The target was a YkgJ family cysteine cluster protein from a Spirochaetaceae bacterium.

Target sequence: MPIQGDSFYSKGLRFCCTECSLCCRFDSGYVFLSQSELSRLADRFSLSHERFIERYCRVIDLGVVSRLTLREQKNLDCVFWKHGGCTVYEDRPLQCRSFPFWPAHMSTPEQWLDLERECPGINVGPTHTAATIDAWLETRERLPLLDPRRHQPKRGDGE

Starting minibinder: MRRIRRQKTEEDGKVRYAVEVESEDYVMMLVIYEEDGKVRAEAEVYLKESGEVLSLSNEFDIDLRKLKPINFDEVVRVFERMLLRRLEREGRR

Predicted structure:
Amino acid sequence: MPIQGDSFYSKGLRFCCTECSLCCRFDSGYVFLSQSELSRLADRFSLSHERFIERYCRVIDLGVVSRLTLREQKNLDCVFWKHGGCTVYEDRPLQCRSFPFWPAHMSTPEQWLDLERECPGINVGPTHTAATIDAWLETRERLPLLDPRRHQPKRGDGE
Amino acid sequence: MRRIRRQKTEEDGKVRYAVEVESEDYVMMLVIYEEDGKVRAEAEVYLKESGEVLSLSNEFDIDLRKLKPINFDEVVRVFERMLLRRLEREGRR
Repeated sequence: MPIQGDSFYSKGLRFCCTECSLCCRFDSGYVFLSQSELSRLADRFSLSHERFIERYCRVIDLGVVSRLTLREQKNLDCVFWKHGGCTVYEDRPLQCRSFPFWPAHMSTPEQWLDLERECPGINVGPTHTAATIDAWLETRERLPLLDPRRHQPKRGDGE
Repeated sequence: MRRIRRQKTEEDGKVRYAVEVESEDYVMMLVIYEEDGKVRAEAEVYLKESGEVLSLSNEFDIDLRKLKPINFDEVVRVFERMLLRRLEREGRR
């Protein structure tokens, strides 16, 4: 059950992406993909799922499941970052599109405040309502991440 | 919807996370750390309905220094999946 009425963001939070690229650069972290995100990105590059995975992804073993994550460049930039920004901006995974409204930022006001040190768009720009924030959180909760051990790439689910 | 609180500590160059998770059905206390070149995680899960405490553990093929806040949502989901499997084997669900 979502937190309602007593969350620190009940009156909304301000955020505007300034396209500074700090989230894509120098330590992009793990960007885990869903099946639909894999399909969307592979289609953008006119690649099969298998070819896209080979070029742009790695498999990460998390024990009971495995996950696909985007690759990083040698300097730990996201594989899709270039000077000028994210080369797949319009087709970004939900993780990137929903930033900063992630569960890990929304549990306490301190978590939100910590973001100001990392992102210049925090507490700047338009107000996002609690309903909008909750919608992002619910959308992520419902998005099943791909387990490549359960979905063999050469099956061609998109054929 | 779950609430996740995490606290990072570092001793002797080794990163450690303490993670508290609360959801409708449980409270989970996780510790994630490096040991022998691997990442280990240990959870104690308090089940609200029964009052029972369960212990779960896992190894992850990840780099703790690369974890972003969003990645803890997936770590928690892994433990939730493990919890469900444990309860199913015990005939409780």

Every structure and binding outcome here was computed, and none was measured.

The first mutant carried Glu24→Trp, Asp61→Glu, Glu74→Pro and Arg81→Asp. After these edits, the binder was predicted to bind far more loosely than the starting design. No reliable pose emerged. In the binder's helix, Glu74 had packed against target Phe32 and Leu62 and formed a salt bridge with target Arg67. Proline lacks that charge and disrupts helices, making it a plausible cause, though not the only possible one. The starting sequence remained the working design.

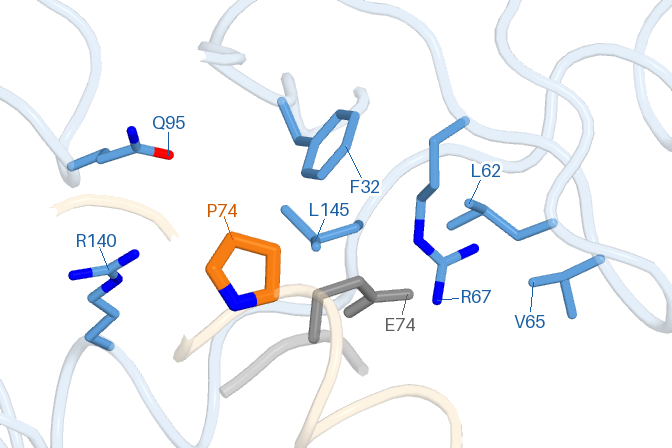
Glu74→Pro near target Phe32, Leu62 and Arg67, with the old side chain in gray, the new one in orange and target residues in blue. Here and below, any dashes link polar atoms that lie close in one sampled model; the text goes by what most predictions agree on, which may be fewer bonds.

The next mutant combined Arg5→Val, Asn58→Glu, Phe60→Met and Lys66→Arg. Its predicted affinity was higher than that of the working design. In a binder loop, Arg66 gave up the lysine's packing on target Tyr30, kept the salt bridge to target Glu72 and added one to target Asp27. Arginine's broad charged tip may suit this pair of acids. On the binder's fifth strand, Glu58 packed on target Gly63 and hydrogen-bonded to the backbone of target Val64 rather than Leu62. Met60 still lay against target Leu62, while Val5 only grazed the target. No edit could be credited alone, and all four were carried into the new working design.

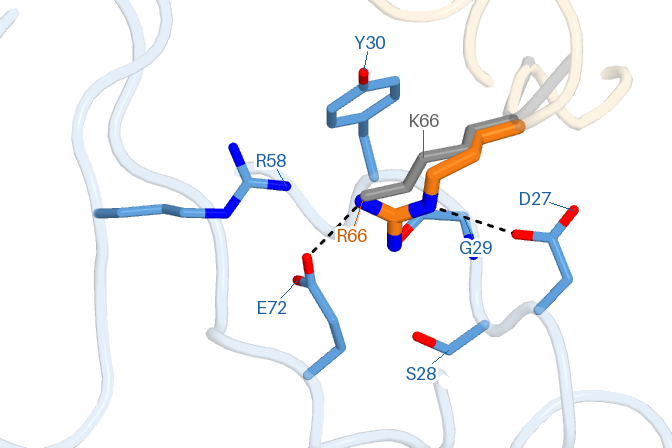
Lys66→Arg beside target Asp27, Tyr30, Arg58 and Glu72.

With Glu58→Arg, Glu74→Phe, Arg81→Lys and Arg85→Gln, affinity was estimated to be far below that of the working design. Binder Glu74 had touched target Phe32, Leu62, Arg67 and Leu145, whereas phenylalanine kept only Phe32 and could form no salt bridge. Binder Arg58 lost the hydrogen bond to target Val64, and Gln85 scarcely reached that valine. The lost polar partnerships may have mattered most. These edits were dropped.

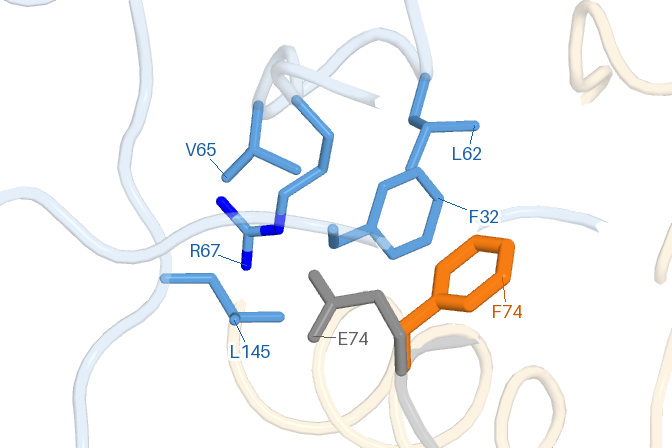
Glu74→Phe among target Phe32, Leu62, Arg67 and Leu145.

Calculations indicated that Ile62→Leu, Arg65→Gly, Glu74→Asp and Met82→Phe were together about neutral toward complex formation. The pose shifted, and binder Asp74 paired with target Arg140 instead of Arg67. The binder's new Leu62 added packing on target Ile60 and Leu62, Phe82 stayed on target Val64, and Gly65 gave up only a glancing contact. However, binder Ile4 lost its backbone hydrogen bonds to target Ser107 and Gln111. Gains and losses apparently cancelled, and the working design stood.

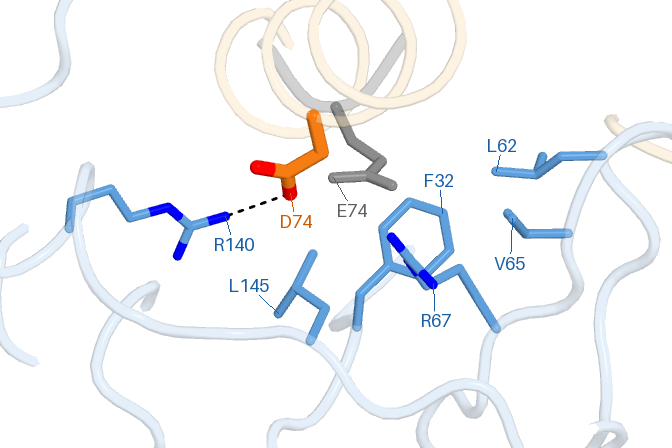
Glu74→Asp with target Phe32, Arg67, Arg140 and Leu145.

Next came Arg3→Ser, Glu59→Lys, Asp61→Asn and Arg66→Lys. The modelled interaction with the target suffered badly. Binder Lys66 returned to target Tyr30 and kept its bridge to target Glu72, but lost the one to Asp27. Binder Asn61 actually gained contacts, and positions 3 and 59 had only skimmed the target. The missing salt bridge may have contributed, but the contacts did not readily explain so large a drop. The mutant was discarded.

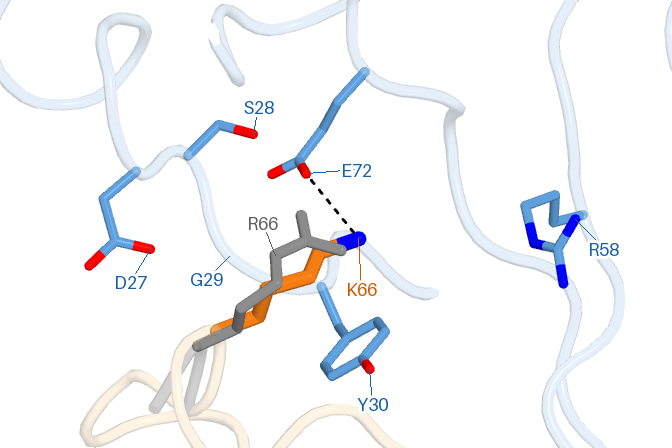
Arg66→Lys near target Asp27, Tyr30 and Glu72.

The combination of Glu58→Ala, Asp61→Trp, Ile62→Trp and Glu74→Trp was expected to weaken the complex greatly. The binder could not be placed with confidence. Its Asp61 had bonded backbone to backbone with the target's own Asp61, and its Ile62 had rested on target Tyr30. Three tryptophans may have crowded this close-fitting region, while also removing the acid at binder position 74. None of the edits was kept.

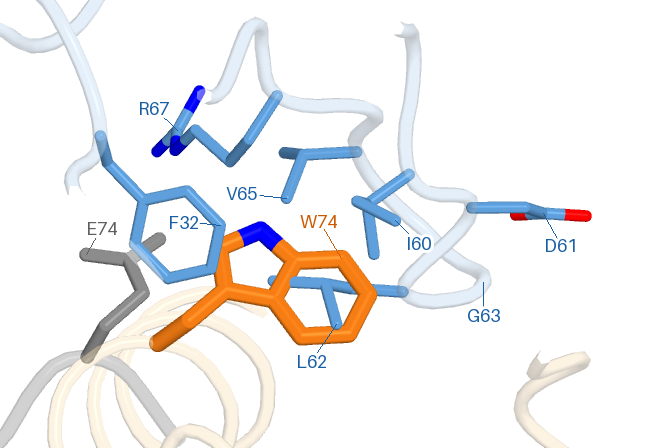
Glu74→Trp laid onto the earlier design's pose, near target Phe32, Leu62 and Arg67.

After Met1→Asp and Asp63→Lys, the binder was predicted to bind much more loosely. Its N-terminal methionine had packed on target Leu137 and Glu138, where aspartate made no steady contact, perhaps being too short and too acidic. Binder loop residue 63 lost its backbone hydrogen bond to target Tyr30, and the pose shifted. Either edit could have been responsible, and both were dropped.

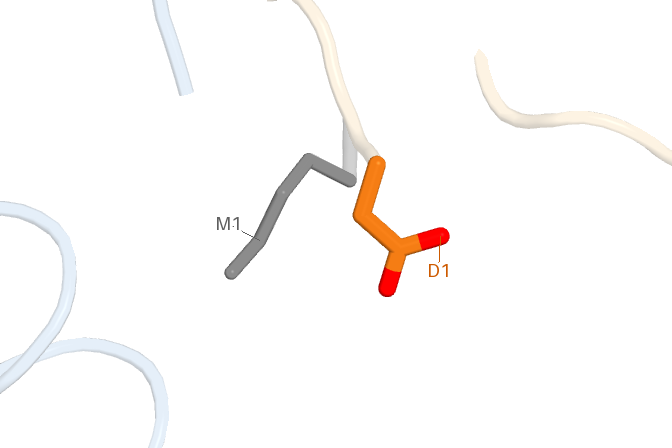
Met1→Asp, with the old binder laid onto the new pose and no target residue close enough to draw.

For the mutant with Met1→Asn, Glu59→Val, Met60→Glu and Arg77→Trp, predicted affinity was far lower than for the working design. No trustworthy pose was found. Arg77, in the binder's helix, had formed a salt bridge with target Glu141 and a hydrogen bond to the backbone of target Arg140. Tryptophan could not supply that charge, and Glu60 put an acid where methionine had covered target Leu62. Both were plausible liabilities, and the working design was retained.

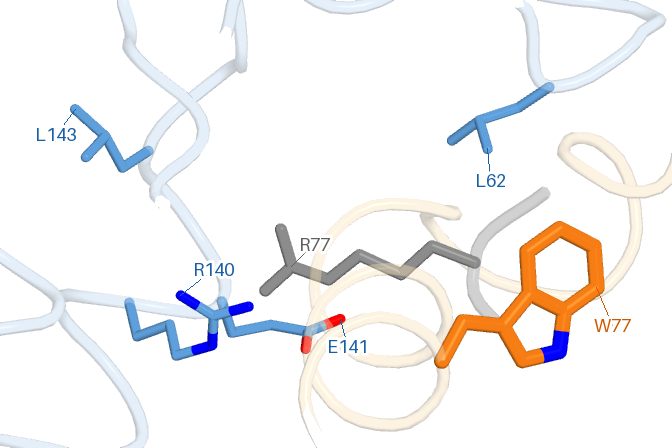
Arg77→Trp laid onto the earlier design's pose, near target Arg140, Glu141 and Leu143.

With Met1→Asn, Met60→Ile, Asp61→Tyr and Arg77→Lys, affinity was estimated to fall far below that of the working design. Again the pose was unreliable. Keeping a positive charge at binder position 77 and a hydrophobic residue at 60 was therefore not enough in this combination. Lysine's smaller tip, the bulky tyrosine or the loss of Met1 might each have contributed. The mutant was set aside.

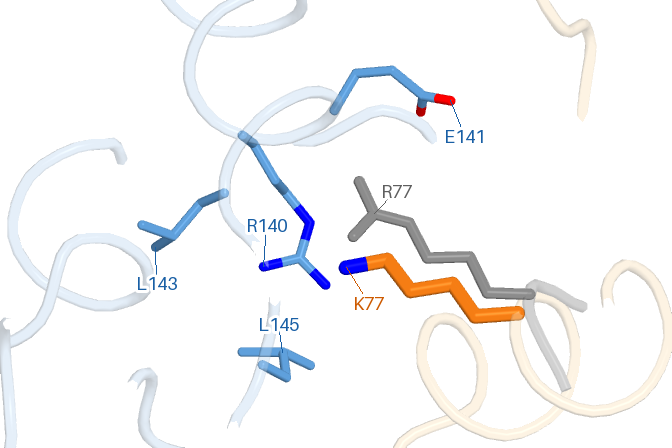
Arg77→Lys laid onto the earlier design's pose, beside target Arg140, Glu141 and Leu145.

Calculations indicated that Glu20→Gln and Lys68→Gly had little effect on complex formation. Binder position 20 had no steady contact before or after. In the binder's loop, Lys68 had packed along target Asp27, Ser28 and Gly29 and hydrogen-bonded to the Asp27 backbone, whereas glycine merely brushed them. These contacts seemed dispensable, perhaps because binder Asn71 now packed on target Gly29. Neither edit was adopted.

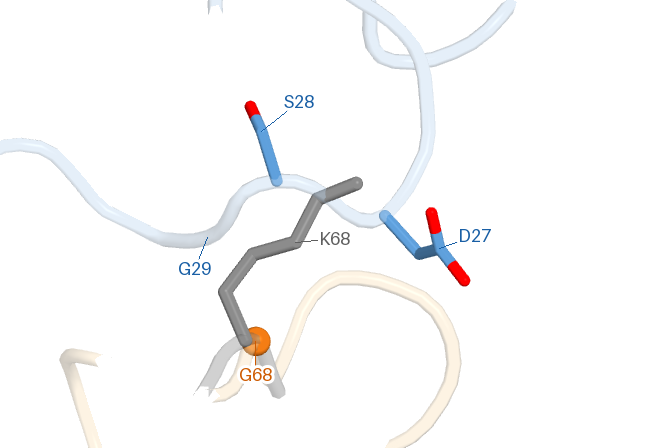
Lys68→Gly alongside target Asp27, Ser28 and Gly29.

Another mutant paired Val75→Ile with Gly91→Ala. Its modelled interaction with the target was essentially unaffected. Neither binder position, one in the helix and one near the C-terminus, made steady contact with the target in either form. Adding a little bulk there apparently mattered little, and the working design stayed as it was.

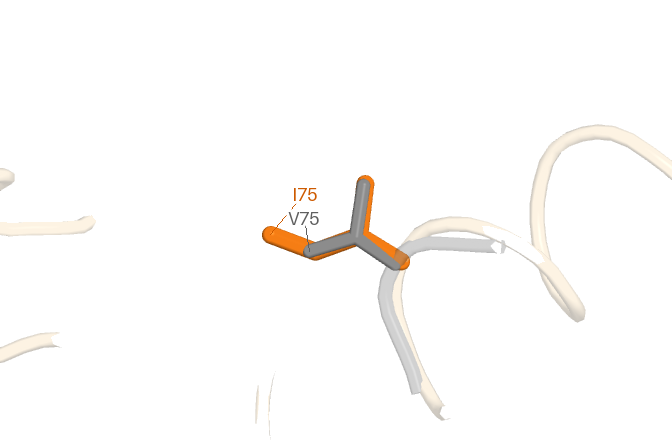
Val75→Ile, with no target residue close enough to draw.

Together, Glu58→Tyr, Asp63→Glu, Arg66→Tyr and Arg81→Ala were expected to weaken the complex severely. Binder Tyr66 packed on target Tyr30 but forfeited the salt bridges to target Asp27 and Glu72. Binder Tyr58 lost the hydrogen bond to target Val64, and Ala81 no longer reached target Val64 or Val65, although Glu63 preserved the backbone bond to Tyr30. The new aromatic packing seemed a poor exchange for these losses, and the edits were dropped.

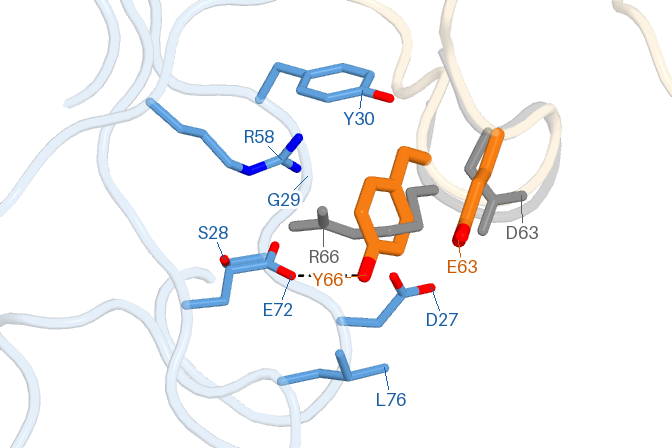
Arg66→Tyr and Asp63→Glu near target Asp27, Tyr30 and Glu72.

After Glu58→Met and Glu59→Lys, the binder was predicted to bind more loosely. Methionine's side chain could not replace the hydrogen bond from binder Glu58 to the backbone of target Val64, and it only skimmed target Leu62 and Gly63. Binder position 59 remained peripheral. This pointed toward position 58, although the charge reversal next door could also have contributed. Neither edit was kept.

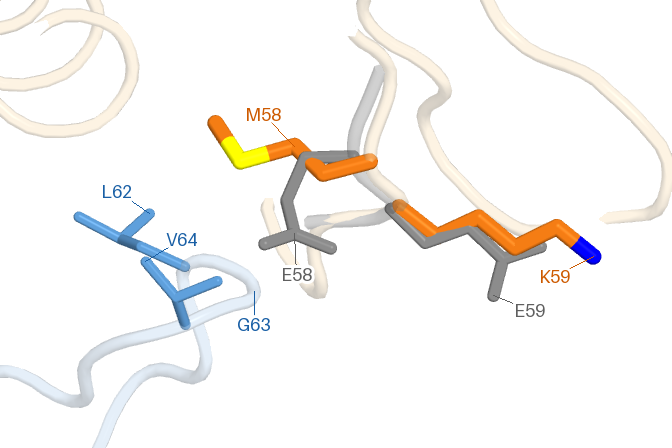
Glu58→Met and Glu59→Lys facing target Leu62, Gly63 and Val64.

With Glu59→Ser and Glu74→Ile, predicted affinity was lower than that of the working design. Binder Ile74 kept the packing on target Phe32 and Leu145 but lost target Leu62 and the salt bridge to Arg67. Binder Ser59, like the glutamate, hardly met the target. The site facing position 74 thus appeared to need more than hydrophobic contact, and the working design was unchanged.

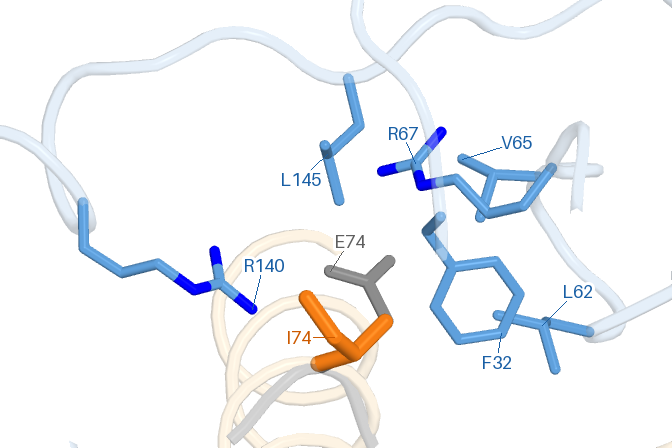
Glu74→Ile among target Phe32, Leu62, Arg67 and Leu145.

The mutant with Val5→Leu, Glu58→Thr, Asp63→Pro and Glu74→Asp had an estimated affinity far below that of the working design. This time binder Asp74 touched only target Phe32 and found no arginine partner. Pro63, which has no backbone amide hydrogen, lost the bond to target Tyr30, while Thr58 lost the bond to target Val64 and Leu5 made no steady contact. Since Asp74 had been tolerated earlier, its effect probably depended on the accompanying edits. The mutant was discarded.

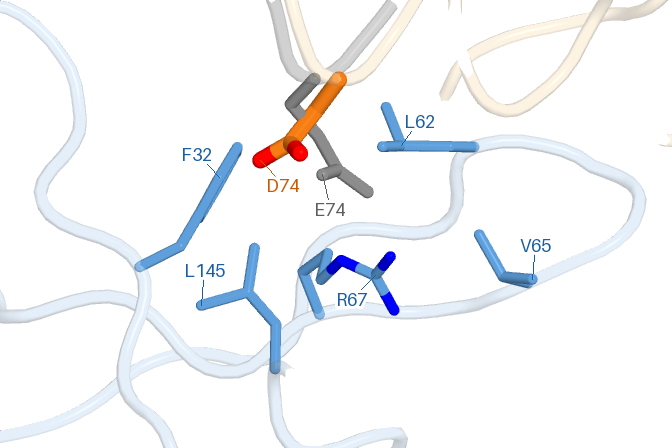
Glu74→Asp near target Phe32, Arg67 and Leu145.

Calculations indicated that Val75→Ile with Arg81→Ile favored complex formation. Arg81, in the binder's helix, had packed on target Val64 and Val65 but sat close to the like charge of target Arg67. Isoleucine kept the Val64 contact without that likely repulsion. Meanwhile, binder Arg77 moved its hydrogen bond from the backbone of target Arg140 to that of Leu143. Ile75 made no steady contact and had earlier been part of a neutral mutant, so Ile81 was the likelier source of the gain. Both edits entered the working design.

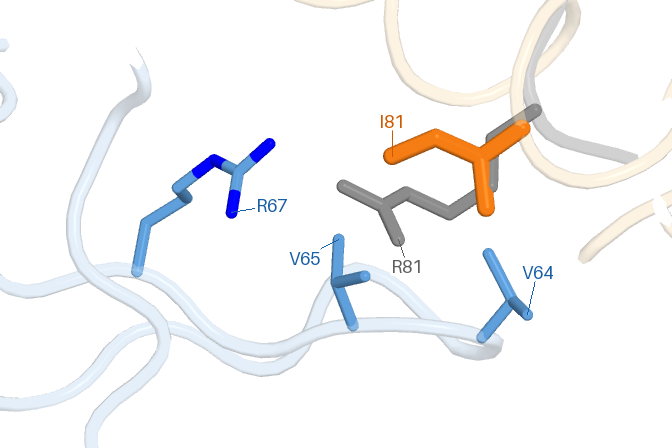
Arg81→Ile beside target Val64, Val65 and Arg67.

Then came Arg2→Leu and Asp61→Ser. The modelled interaction was about the same as for the new working design. Binder Leu2 gave up a salt bridge to target Glu141, apparently at little cost. Binder Ser61 preserved both the packing and the backbone pairing with target Asp61, which suggested that this contact did not require an acidic side chain. The edits were not carried forward.

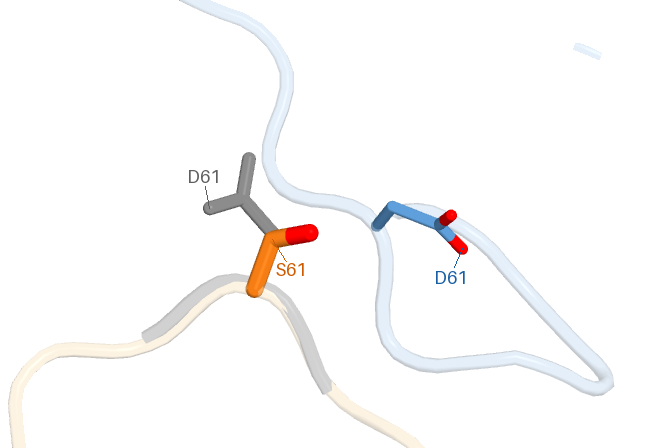
Asp61→Ser opposite the target's Asp61.

The pair Glu59→Ser and Asn71→Gln was expected to leave the complex about as strong as before. In the binder's helix, Gln71 packed on target Tyr30 and hydrogen-bonded to its backbone, just as the shorter amide had. Binder Ser59 again hardly touched the target, and its tolerance here supported blaming Ile74 for the earlier decline in which both appeared. The working design was retained.

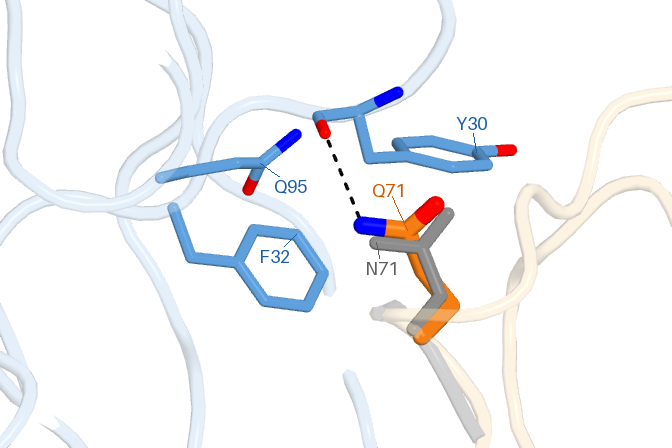
Asn71→Gln near target Tyr30, Phe32 and Gln95.

The best design overall carried Arg5→Val, Asn58→Glu, Phe60→Met, Lys66→Arg, Val75→Ile and Arg81→Ile. It was predicted to bind better than the starting design, and its interface was modelled with confidence.

Final minibinder: MRRIVRQKTEEDGKVRYAVEVESEDYVMMLVIYEEDGKVRAEAEVYLKESGEVLSLSEEMDIDLRRLKPINFDEIVRVFEIMLLRRLEREGRR

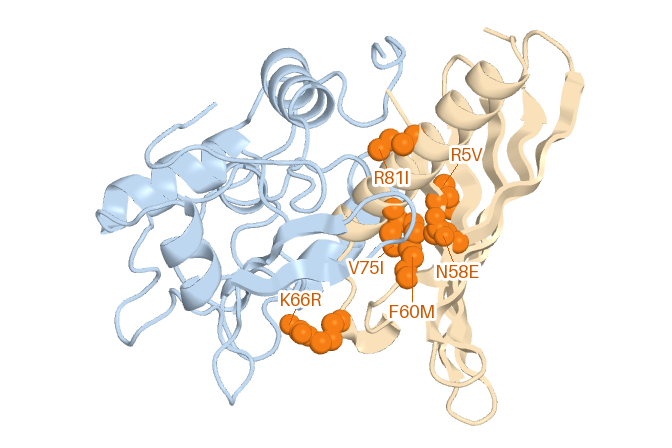
The whole final complex, with the target in pale blue, the binder in pale orange and the side chains that differ from the start as orange spheres.

The predictions favored a binder that combined hydrophobic packing with well-placed charges. At binder position 74 they favored an acid, preferably glutamate, able to pack on target Phe32 and Leu145 while reaching an arginine (target Arg140 in the final model, Arg67 earlier). They favored arginine at binder position 66 to bridge target Asp27 and Glu72, and glutamate at 58 to meet the backbone of target Val64. The target's Leu62, Val64 and Val65 were covered by hydrophobic binder residues: Met60, Val78, Ile81 and Met82.

The modelled interface also rested on binder backbone bonds, from position 61 to target Asp61 and from 63 to target Tyr30, and on an amide side chain at 71 against Tyr30. Binder Pro69 and Ile70 packed on target Trp102 but were never varied. Met1 and Arg77 seemed worth keeping, though they were only changed alongside other residues. Binder positions 2, 20, 68 and 91 tolerated the replacements tried.

The predictions argued against losing the acid at binder position 74, placing large aromatics at 61, disturbing the loop backbone at 63, or leaving a positive charge at 81 beside target Arg67. Because every mutant carried several edits, each of these preferences remained an inference.